Changing a nanobody's contact residues against a DUF4253 domain-containing protein

A tryptophan close to the target's C-terminus gives this site its character: a broad aromatic surface on a strand, with a second tryptophan two residues further on and acidic residues nearby. The target is a DUF4253 domain-containing protein from Actinomycetaceae, and the binder is a nanobody.

Target sequence: MVSLKGDTMTPSVTTPLRPPLYSTYGWTERLGILDLLTPFFLSCPDSSDFVRFEGLGATEAEALLEIMPADALLDQQNNGPYLCELLRLAVERPGVTLSGYRIAPPRWDERISVDGVSIPQAPDLPEAIPSDPLVLYKWPKLRALLALNSAIGEPDELLALPLEGGGYGWWIWWD
Starting binder sequence: EVQLVESGGGLVQAGGSLRLSCVASGITSRLRVAAWYRQPPGNERDWVATISARGRDYADSVKGRFTVSRDNAKNTLYLQMNSLEPEDTATYYCWDQKRKIWGQGTLVTVSS

Predicted complex (target, then binder):
């Protein structure tokens, strides 16, 4: 407990009502994950207990694979793949970026979730065509080629995403 | 049952504007990836515009003239069409990717 003298008192750290989800409360800050994600947050991480990030690349994905608790690497955004599968995808394929959110302590469900991935076109992948209304039928082949084996059913969004420099890549997102 | 119902079509002179609406009913979750297509008389259905959580994209033939938008509270997709040309004459359809359903269509006729 930290107490300030004079005209203010620092409140005591509150004890959560439930066991924490993956590690002791504050693990996302204590393990350096908050600092790693800071450049990618869309709003100040102190502004809410739920803050989104975008644009995580290979460097950050590799770091997260090394430092995250084992159970946290098996996190799933509903029917999406394990977090570790998405992190490995970002490490292995040039230009892949990840989006998601952090749930902050003192919430018992403190977590890092990845719910979206942006994948540049590559010769081994089906072509991402913005005009194709039947693009979801390409999902089984994409899932296999991307090794997203833990994903269940179809993603909530699958579409062609315009790339900087021209052309299209894939956007995949789970609600 | 989920249905998509387009409205706002009609006859308009070249250079004019129209706003199409597509109302989704019977859904328990939001529209996510939604799109507009059009089928000119005697031709195949062509892509016009797509909206998703990541943004908006347009066919080259309509860029700068058409704008797709969405009101999530109303589960309604919009297509604002400006500077209309006779070549824009078509039946316009909305498409919900996740549910794989089309609306019934709304006819737009652009006279010269």
């Amino acid at each position: 407990m930290v107490s300030l003298k004079g005209d203010t008192m620092t409140p005591s750290v509150t004890t959560p009502l439930r066991p924490p989800l993956y590690s002791t409360y504050g693990w996302t800050e204590r393990l350096g994950i908050l600092d790693l994600l800071t450049p990618f947050f869309l709003s100040c991480p102190d502004s809410s207990d739920f803050v989104r990030f975008e644009g995580l690349g290979a460097t950050e994905a590799e770091a997260l694979l090394e430092i995250m608790p084992a159970d946290a690497l098996l996190d799933q955004q509903n029917n999406g793949p394990y977090l570790c599968e998405l992190l490995r995808l970002a490490v292995e394929r040039p230009g892949v970026t990840l989006s998601g959110y952090r749930i902050a302590p003192p919430r018992w469900d403190e977590r890092i979730s990845v719910d979206g991935v942006s994948i540049p076109q590559a010769p081994d992948l089906p072509e991402a065509i913005p005009s194709d209304p039947l693009v979801l039928y390409k999902w089984p082949k994409l899932r296999a080629l991307l090794a997203l084996n833990s994903a269940i059913g179809e993603p909530d969004e699958l579409l062609a995403l315009p790339l900087e420099g021209g052309g299209y890549g894939w956007w995949i997102w789970w609600d | 049952e989920v249905q998509l119902v387009e409205s706002g079509g009609g006859l308009v002179q070249a250079g004019g504007s129209l706003r199409l609406s597509c109302v989704a009913s019977g859904i328990t979750s939001r529209l996510r990836v939604a799109a507009w297509y059009r089928q000119p008389p005697g031709n195949e259905r062509d892509w016009v515009a797509t909206i998703s959580a990541r943004g908006r994209d347009y066919a080259d033939s309509v860029k700068g003239r058409f704008t797709v938008s969405r009101d999530n509270a109303k589960n309604t997709l919009y297509l604002q069409m400006n500077s209309l040309e006779p070549e824009d004459t078509a039946t316009y359809y909305c498409w919900d990717q996740k549910r794989k359903i089309w609306g019934q269509g709304t006819l737009v006729t652009v006279s010269s």

Residues are numbered sequentially along each chain, not by an antibody scheme. Nothing here was measured in a laboratory; the structures and the effects on binding are all computational predictions.

The two tryptophans are target Trp171 and Trp173. Target Asp156, Glu157, Leu159 and Leu161 line the neighbouring strand, while target Pro133 and Tyr137 lie further along the site. In the starting model, binder Arg32 and Val33 in CDR1 meet Glu157, and Arg32 also reaches Trp173. In CDR2, binder Arg54 pairs with target Glu54 and lies against Leu161 and Trp171. In CDR3, binder Trp95 covers Pro133, Gln97 hydrogen-bonds to the backbone of Leu158, and Lys98 and Lys100 form salt bridges with Asp156 and Glu154. This is the first working design. Each mutant below is compared with the working design of its moment and replaces it only if predicted to bind more tightly.

1. The first mutant is p.Val33Lys + p.Arg54Val, and its modelled interaction gets much weaker, so the working design stays. In the working design, binder Val33 in CDR1 touches target Glu157 and Leu159, while binder Arg54 in CDR2 pairs with target Glu54 and rests on Leu161 and Trp171. The model finds no reliable placement for the mutant, so its new contacts cannot be read. Uncharged valine cannot replace arginine's salt bridge, which may be part of the cost, but the two changes cannot be separated.

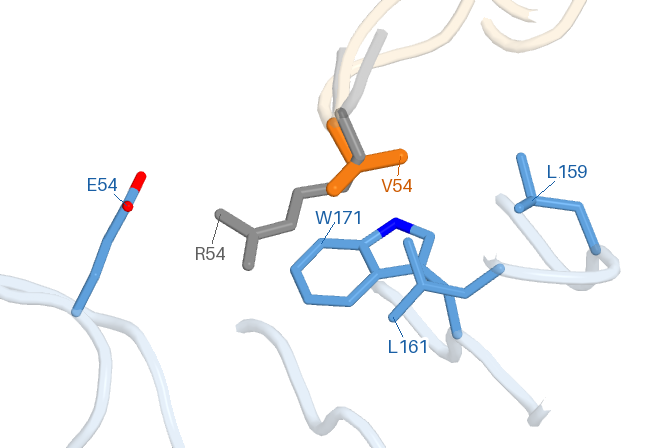
Binder change p.Arg54Val in close-up, with the old side chain gray, the new one orange and target residues Glu54, Leu159, Leu161 and Trp171 blue. Only one of the repeated predictions is pictured each time, with dashes for its possible hydrogen bonds; the text follows the consensus of the predictions, so the two can differ.

2. Next comes p.Ser52Asp + p.Lys100Glu, which is predicted to bind far more weakly; the working design is unchanged. Binder Ser52 in CDR2 makes only slight contact with target Glu157 and Leu159. Binder Lys100 in CDR3 does more, lying against target Tyr137 and forming a salt bridge with Glu154. Again the mutant has no dependable modelled position. A likely reason for the loss is charge: both changes put a negative side chain near a negative target residue.

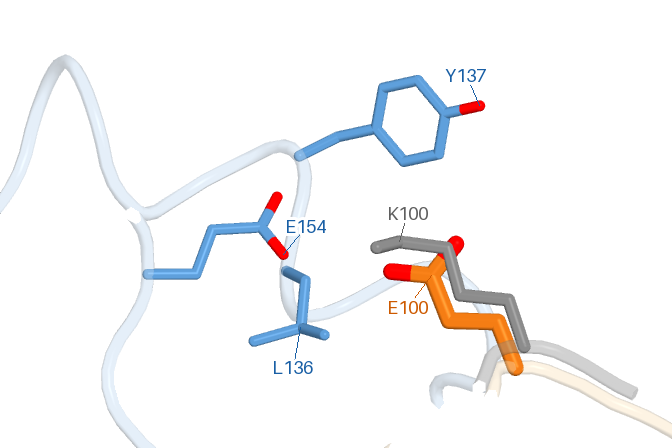
Binder change p.Lys100Glu beside target residues Leu136, Tyr137 and Glu154.

3. The mutant p.Ser52Lys + p.Trp95Leu also has a much weaker modelled interaction, and it is set aside. Lys52 in CDR2 actually gains packing against target Glu157 and Leu159. In CDR3, however, Leu95 keeps only a light touch on target Pro133, where Trp95 had both packed and hydrogen-bonded to the backbone. Leucine's smaller side chain, which cannot hydrogen-bond, probably explains some of the loss. Other contacts move too: binder Arg32 leaves target Trp173, and binder Arg54 comes close to target Arg52, a like charge.

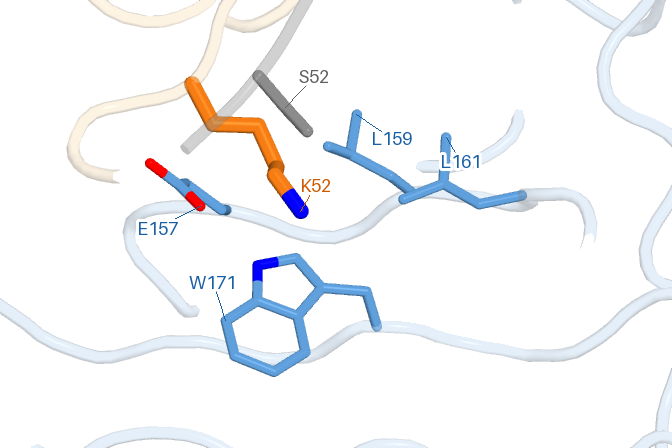
Binder change p.Ser52Lys with target residues Glu157, Leu159, Leu161 and Trp171.

4. With p.Ala53Met + p.Arg54Phe, two neighbours in CDR2 change together, and the mutant is predicted to bind far more weakly, leaving the working design in place. Phe54 covers more of the greasy surface than Arg54 did, meeting target Leu159, Leu161, Pro162 and Trp171, and Met53 rests on Trp171. Yet the salt bridge to target Glu54 is gone, as is the backbone hydrogen bond from position 53 to Glu157. The whole binder shifts: Lys98 exchanges target Asp156 for Asp175, and Trp95 no longer packs on Pro133. The larger side chains may force this shift, at the expense of contacts elsewhere.

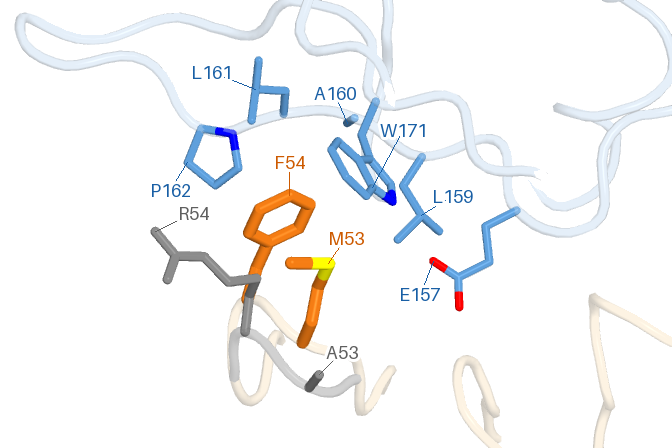
Binder changes p.Arg54Phe and p.Ala53Met, with the old binder laid onto the new pose, near target residues Glu157, Leu159, Ala160, Leu161, Pro162 and Trp171.

5. For p.Arg54Leu + p.Gln97Ile the modelled interaction becomes much weaker, and the working design carries on. Leu54 in CDR2 still lies on target Leu161 and Trp171 but has no charge to offer Glu54. In CDR3, Gln97 had packed on target Leu136 and hydrogen-bonded to the backbone of Leu158; Ile97 only grazes Val135, Leu136 and Leu159. Isoleucine's side chain cannot make that hydrogen bond, a plausible source of loss. New packing by binder Tyr37 on target Ser131 and by Trp95 on Leu134 does not make up for it in the prediction.

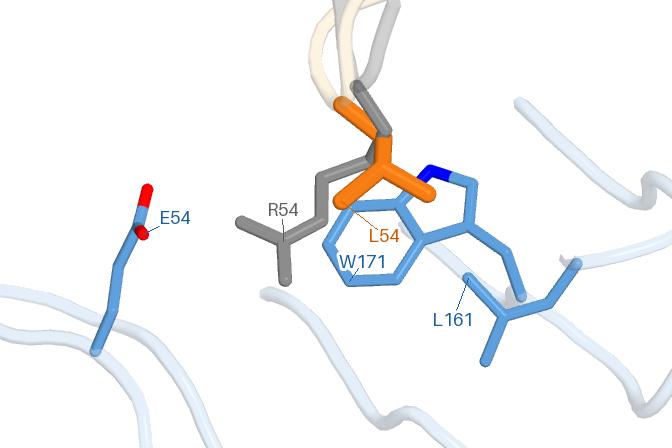
Binder change p.Arg54Leu with target residues Glu54, Leu161 and Trp171.

6. The mutant p.Arg32Asp + p.Thr50Asp is predicted to bind more weakly, a plain loss rather than a drastic one, and it is not kept. Binder Arg32 in CDR1 had packed on target Glu157 and Trp173. Asp32 instead sits near target Asp156, Glu157 and Asp175, three residues of its own charge, and repulsion is the likely penalty. At position 50 in CDR2, threonine has no steady target contact and aspartate only skims Leu159. Binder Lys100 also loses its packing on target Tyr137.

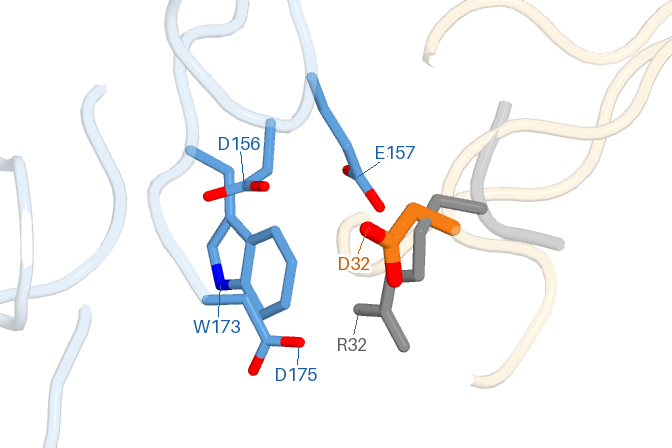
Binder change p.Arg32Asp facing target residues Asp156, Glu157, Trp173 and Asp175.

7. In p.Thr50Leu + p.Arg54Leu, both changes are in CDR2, and the modelled interaction gets much weaker; the working design holds. Leu50 gains packing on target Leu159, a sensible match of greasy side chains. Leu54 keeps target Trp171 but gives up Leu161 and the salt bridge with Glu54. The uncompensated charge may matter, though the contacts alone do not account for so large a loss.

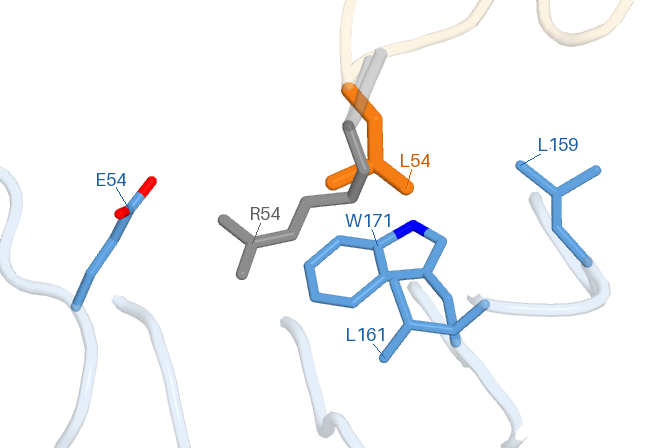
Binder change p.Arg54Leu near target residues Glu54, Leu159, Leu161 and Trp171.

8. The pair p.Ser52Thr + p.Arg54Val is predicted to bind more weakly, so it too is dropped. Thr52 packs properly on target Leu159, where Ser52 made only slight contact, and Val54 still covers Leu161 and Trp171. What disappears is the salt bridge between binder position 54 and target Glu54. That loss is one possible reason, since the greasy contacts are largely preserved.

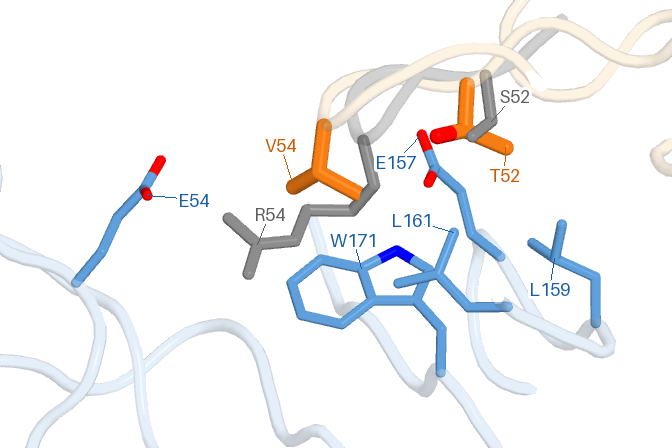
Binder changes p.Arg54Val and p.Ser52Thr with target residues Glu54, Glu157, Leu159, Leu161 and Trp171.

9. Much weaker modelled binding is the result for p.Ser52Asp + p.Arg54Tyr, and the working design remains. No trustworthy pose emerges, so what Asp52 and Tyr54 touch is unknown. Near target Glu157, aspartate at position 52 would bring like charges together, while tyrosine at position 54 cannot restore arginine's salt bridge with target Glu54. Either could contribute; the model does not say which matters more.

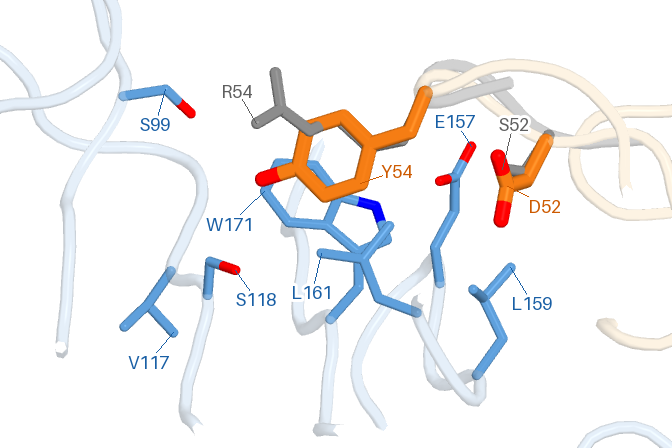
Binder changes p.Arg54Tyr and p.Ser52Asp, with the mutant laid onto the earlier design's pose, near target residues Ser99, Val117, Ser118, Glu157, Leu159, Leu161 and Trp171.

10. The mutant p.Ser52Met + p.Asp57Tyr has a weaker modelled interaction and does not advance. Met52 spreads over target Leu159, Leu161 and Trp171, a clear gain in greasy contact. Tyr57 packs on target Leu161 and Pro162 but loses Tyr168, to which Asp57 had hydrogen-bonded. Binder Ala53 also loses its backbone hydrogen bond to target Glu157, and Lys100 its packing on Tyr137. Perhaps the added bulk in CDR2 disturbs these polar contacts.

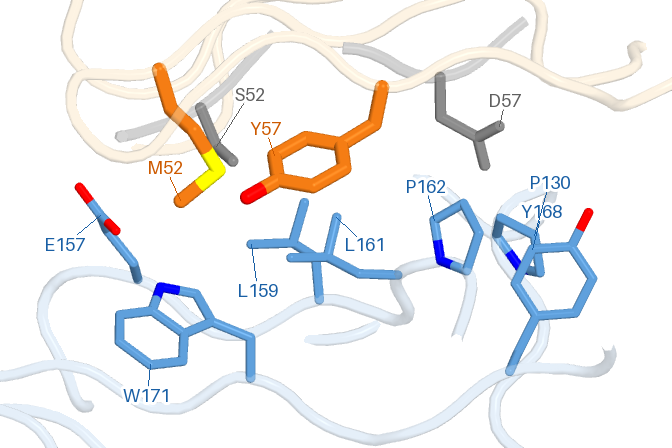
Binder changes p.Asp57Tyr and p.Ser52Met among target residues Pro130, Glu157, Leu159, Leu161, Pro162, Tyr168 and Trp171.

11. Positions 53 and 54 change again in p.Ala53Arg + p.Arg54Ala, and this mutant is predicted to bind more tightly; it becomes the working design. Arg53 keeps the backbone hydrogen bond to target Glu157 and adds packing on Trp173, although it lies near the like charge of target Arg52. Ala54 retains only Trp171, giving up Leu161 and the salt bridge with Glu54. That salt bridge is therefore not indispensable in the model. The larger side chain at 53 may compensate through Trp173, but the pair was not split.

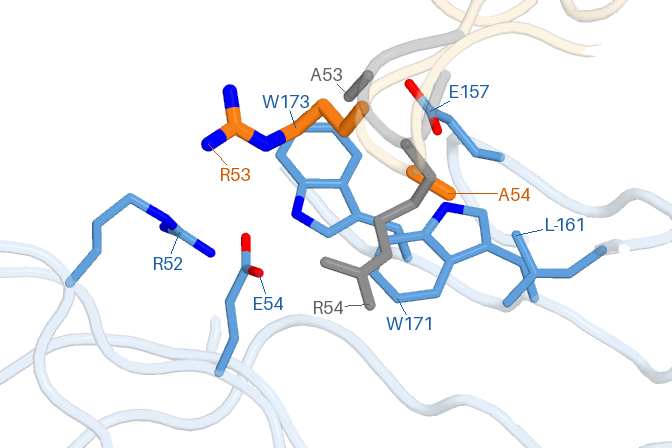
Binder changes p.Ala53Arg and p.Arg54Ala with target residues Arg52, Glu54, Glu157, Leu161, Trp171 and Trp173.

12. Against this new working design, p.Ser52Val + p.Arg53Lys gives a weaker modelled interaction and is rejected. Val52 packs on target Leu159 and Leu161. Lys53, however, loses both the backbone hydrogen bond to target Glu157 and the packing on Trp173, while still placing a positive charge near target Arg52. An unfavourable charge with no remaining compensation is a reasonable explanation.

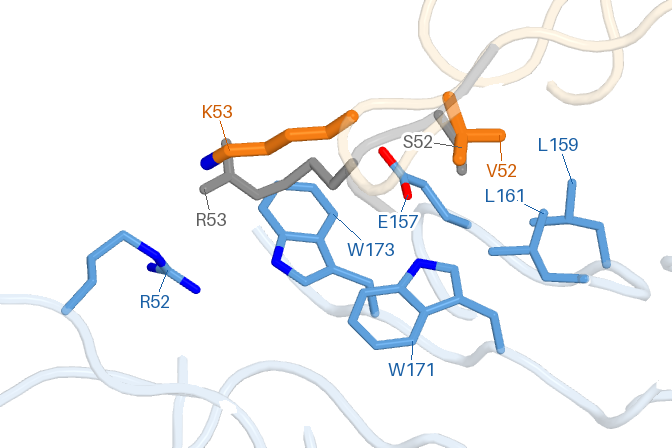
Binder changes p.Arg53Lys and p.Ser52Val with target residues Arg52, Glu157, Leu159, Leu161, Trp171 and Trp173.

13. With p.Ala34Met + p.Arg53Ile, the modelled interaction gets stronger, and the mutant becomes the working design. Ile53 keeps the backbone hydrogen bond to target Glu157 and packs on Glu157, Trp171 and Trp173, without arginine's like charge near target Arg52. A greasy side chain suits the two tryptophans, which probably helps. Position 34 in CDR1 has no steady target contact before or after, so any contribution from methionine cannot be read from the interface.

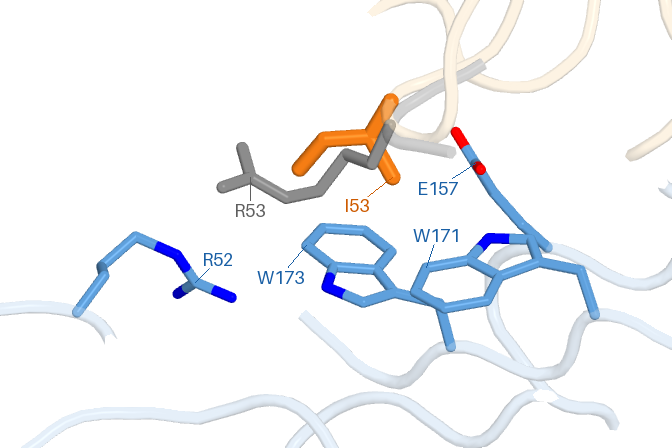
Binder change p.Arg53Ile beside target residues Arg52, Glu157, Trp171 and Trp173.

14. The CDR1 mutant p.Arg32Lys + p.Val33Gly is predicted to bind more tightly and is carried forward. In the current working design, Arg32 packs on and pairs with target Asp175. Lys32 forms salt bridges with both Asp156 and Asp175 and also packs on Trp173. Gly33 gives up valine's packing on target Glu157 and Leu159 but gains a backbone hydrogen bond to Glu157, while binder Thr50 now packs on Leu159. The second acidic partner for Lys32 is a likely benefit, though glycine's share remains unknown.

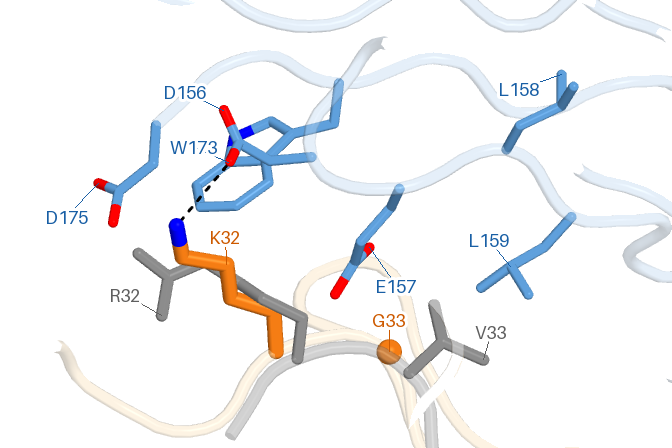
Binder changes p.Arg32Lys and p.Val33Gly with target residues Asp156, Glu157, Leu158, Leu159, Trp173 and Asp175.

15. For p.Ser52Asn + p.Lys100Asn, predicted binding is much weaker, and the working design stands. Asn52 packs on target Leu159 but no longer grazes Glu157, Leu161 or Trp171. Asn100 in CDR3 makes only light contact with target Pro133 and Tyr137, and lacks the positive charge that paired Lys100 with Glu154. That missing charge probably contributes. Binder Gln97 gains packing on target Leu159, but Trp95 loses its hydrogen bond to the backbone of Pro133.

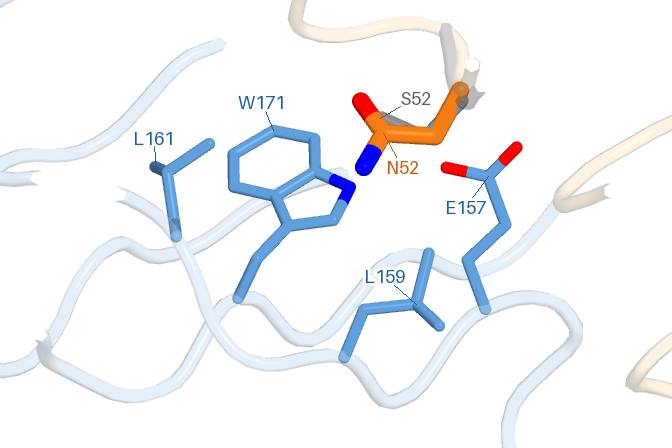
Binder change p.Ser52Asn with target residues Glu157, Leu159, Leu161 and Trp171.

16. The mutant p.Ser52Gly + p.Ile53Leu leaves the modelled interaction essentially unchanged, so the working design is retained. Gly52 still lightly touches target Glu157 and Leu159. Leu53 keeps the backbone hydrogen bond to Glu157 and the packing on Trp171 and Trp173, losing only the packing on Glu157; binder Arg30 gains Trp173. Leucine and isoleucine are similar in size and greasiness, which fits the even result.

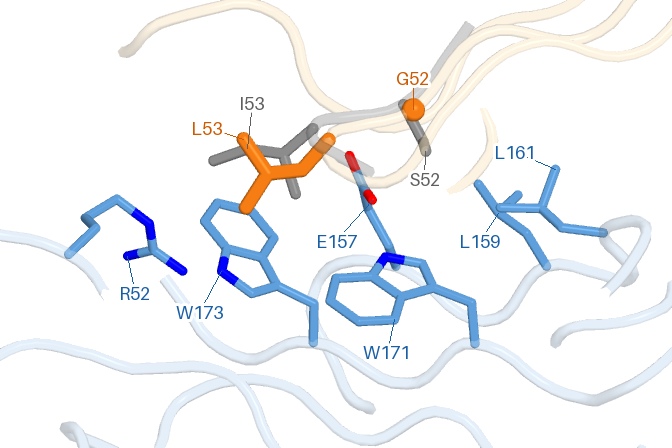
Binder changes p.Ile53Leu and p.Ser52Gly with target residues Arg52, Glu157, Leu159, Leu161, Trp171 and Trp173.

The overall best is therefore the mutant from paragraph 14. It differs from the starting binder by p.Arg32Lys + p.Val33Gly + p.Ala34Met + p.Ala53Ile + p.Arg54Ala, and is predicted to bind far more tightly than the start.

Final binder sequence: EVQLVESGGGLVQAGGSLRLSCVASGITSRLKGMAWYRQPPGNERDWVATISIAGRDYADSVKGRFTVSRDNAKNTLYLQMNSLEPEDTATYYCWDQKRKIWGQGTLVTVSS

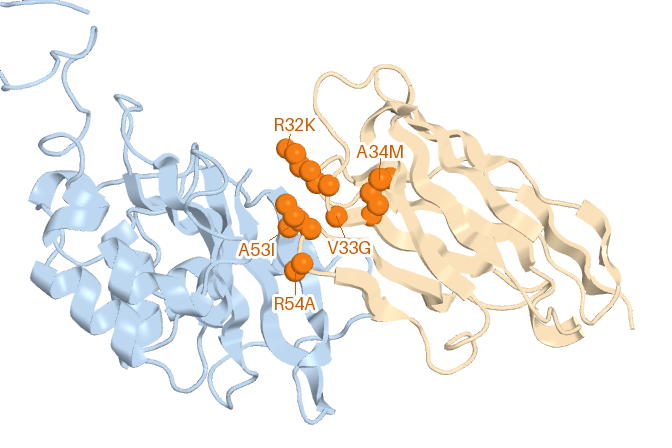
The whole final complex, with the target pale blue, the binder pale orange and the side chains that differ from the start as orange spheres.

What does this target want from a binder? The predictions favor a greasy, branched side chain at binder position 53, where isoleucine or leucine meets target Trp171 and Trp173 while the backbone bonds to Glu157. Arginine there is workable but gives way to isoleucine; lysine and methionine appear only in weaker mutants. At position 54, small alanine is accepted beside a suitable residue 53, whereas valine, leucine, phenylalanine and tyrosine all occur in losing pairs.

The acidic patch calls for positive charge. Lysine at position 32 can serve target Asp156 and Asp175, and Lys100 appears worth keeping for Glu154 and Tyr137, since both its replacements accompany large losses. Negative charge near these residues is best avoided. Glycine at 33 is compatible with the best prediction, but its own effect is not isolated.

The predictions also favor keeping Trp95 against Pro133, Gln97 for its hydrogen bond to Leu158, and Asp57 for Tyr168, although each was changed only alongside another residue. Position 52 offers little: several larger side chains gain contacts there, yet none comes with tighter predicted binding, and glycine is merely neutral in its pair. More contact is not automatically better; what seems to count is greasy packing on the tryptophans, positive charge toward the acids, and an undisturbed set of polar contacts around them.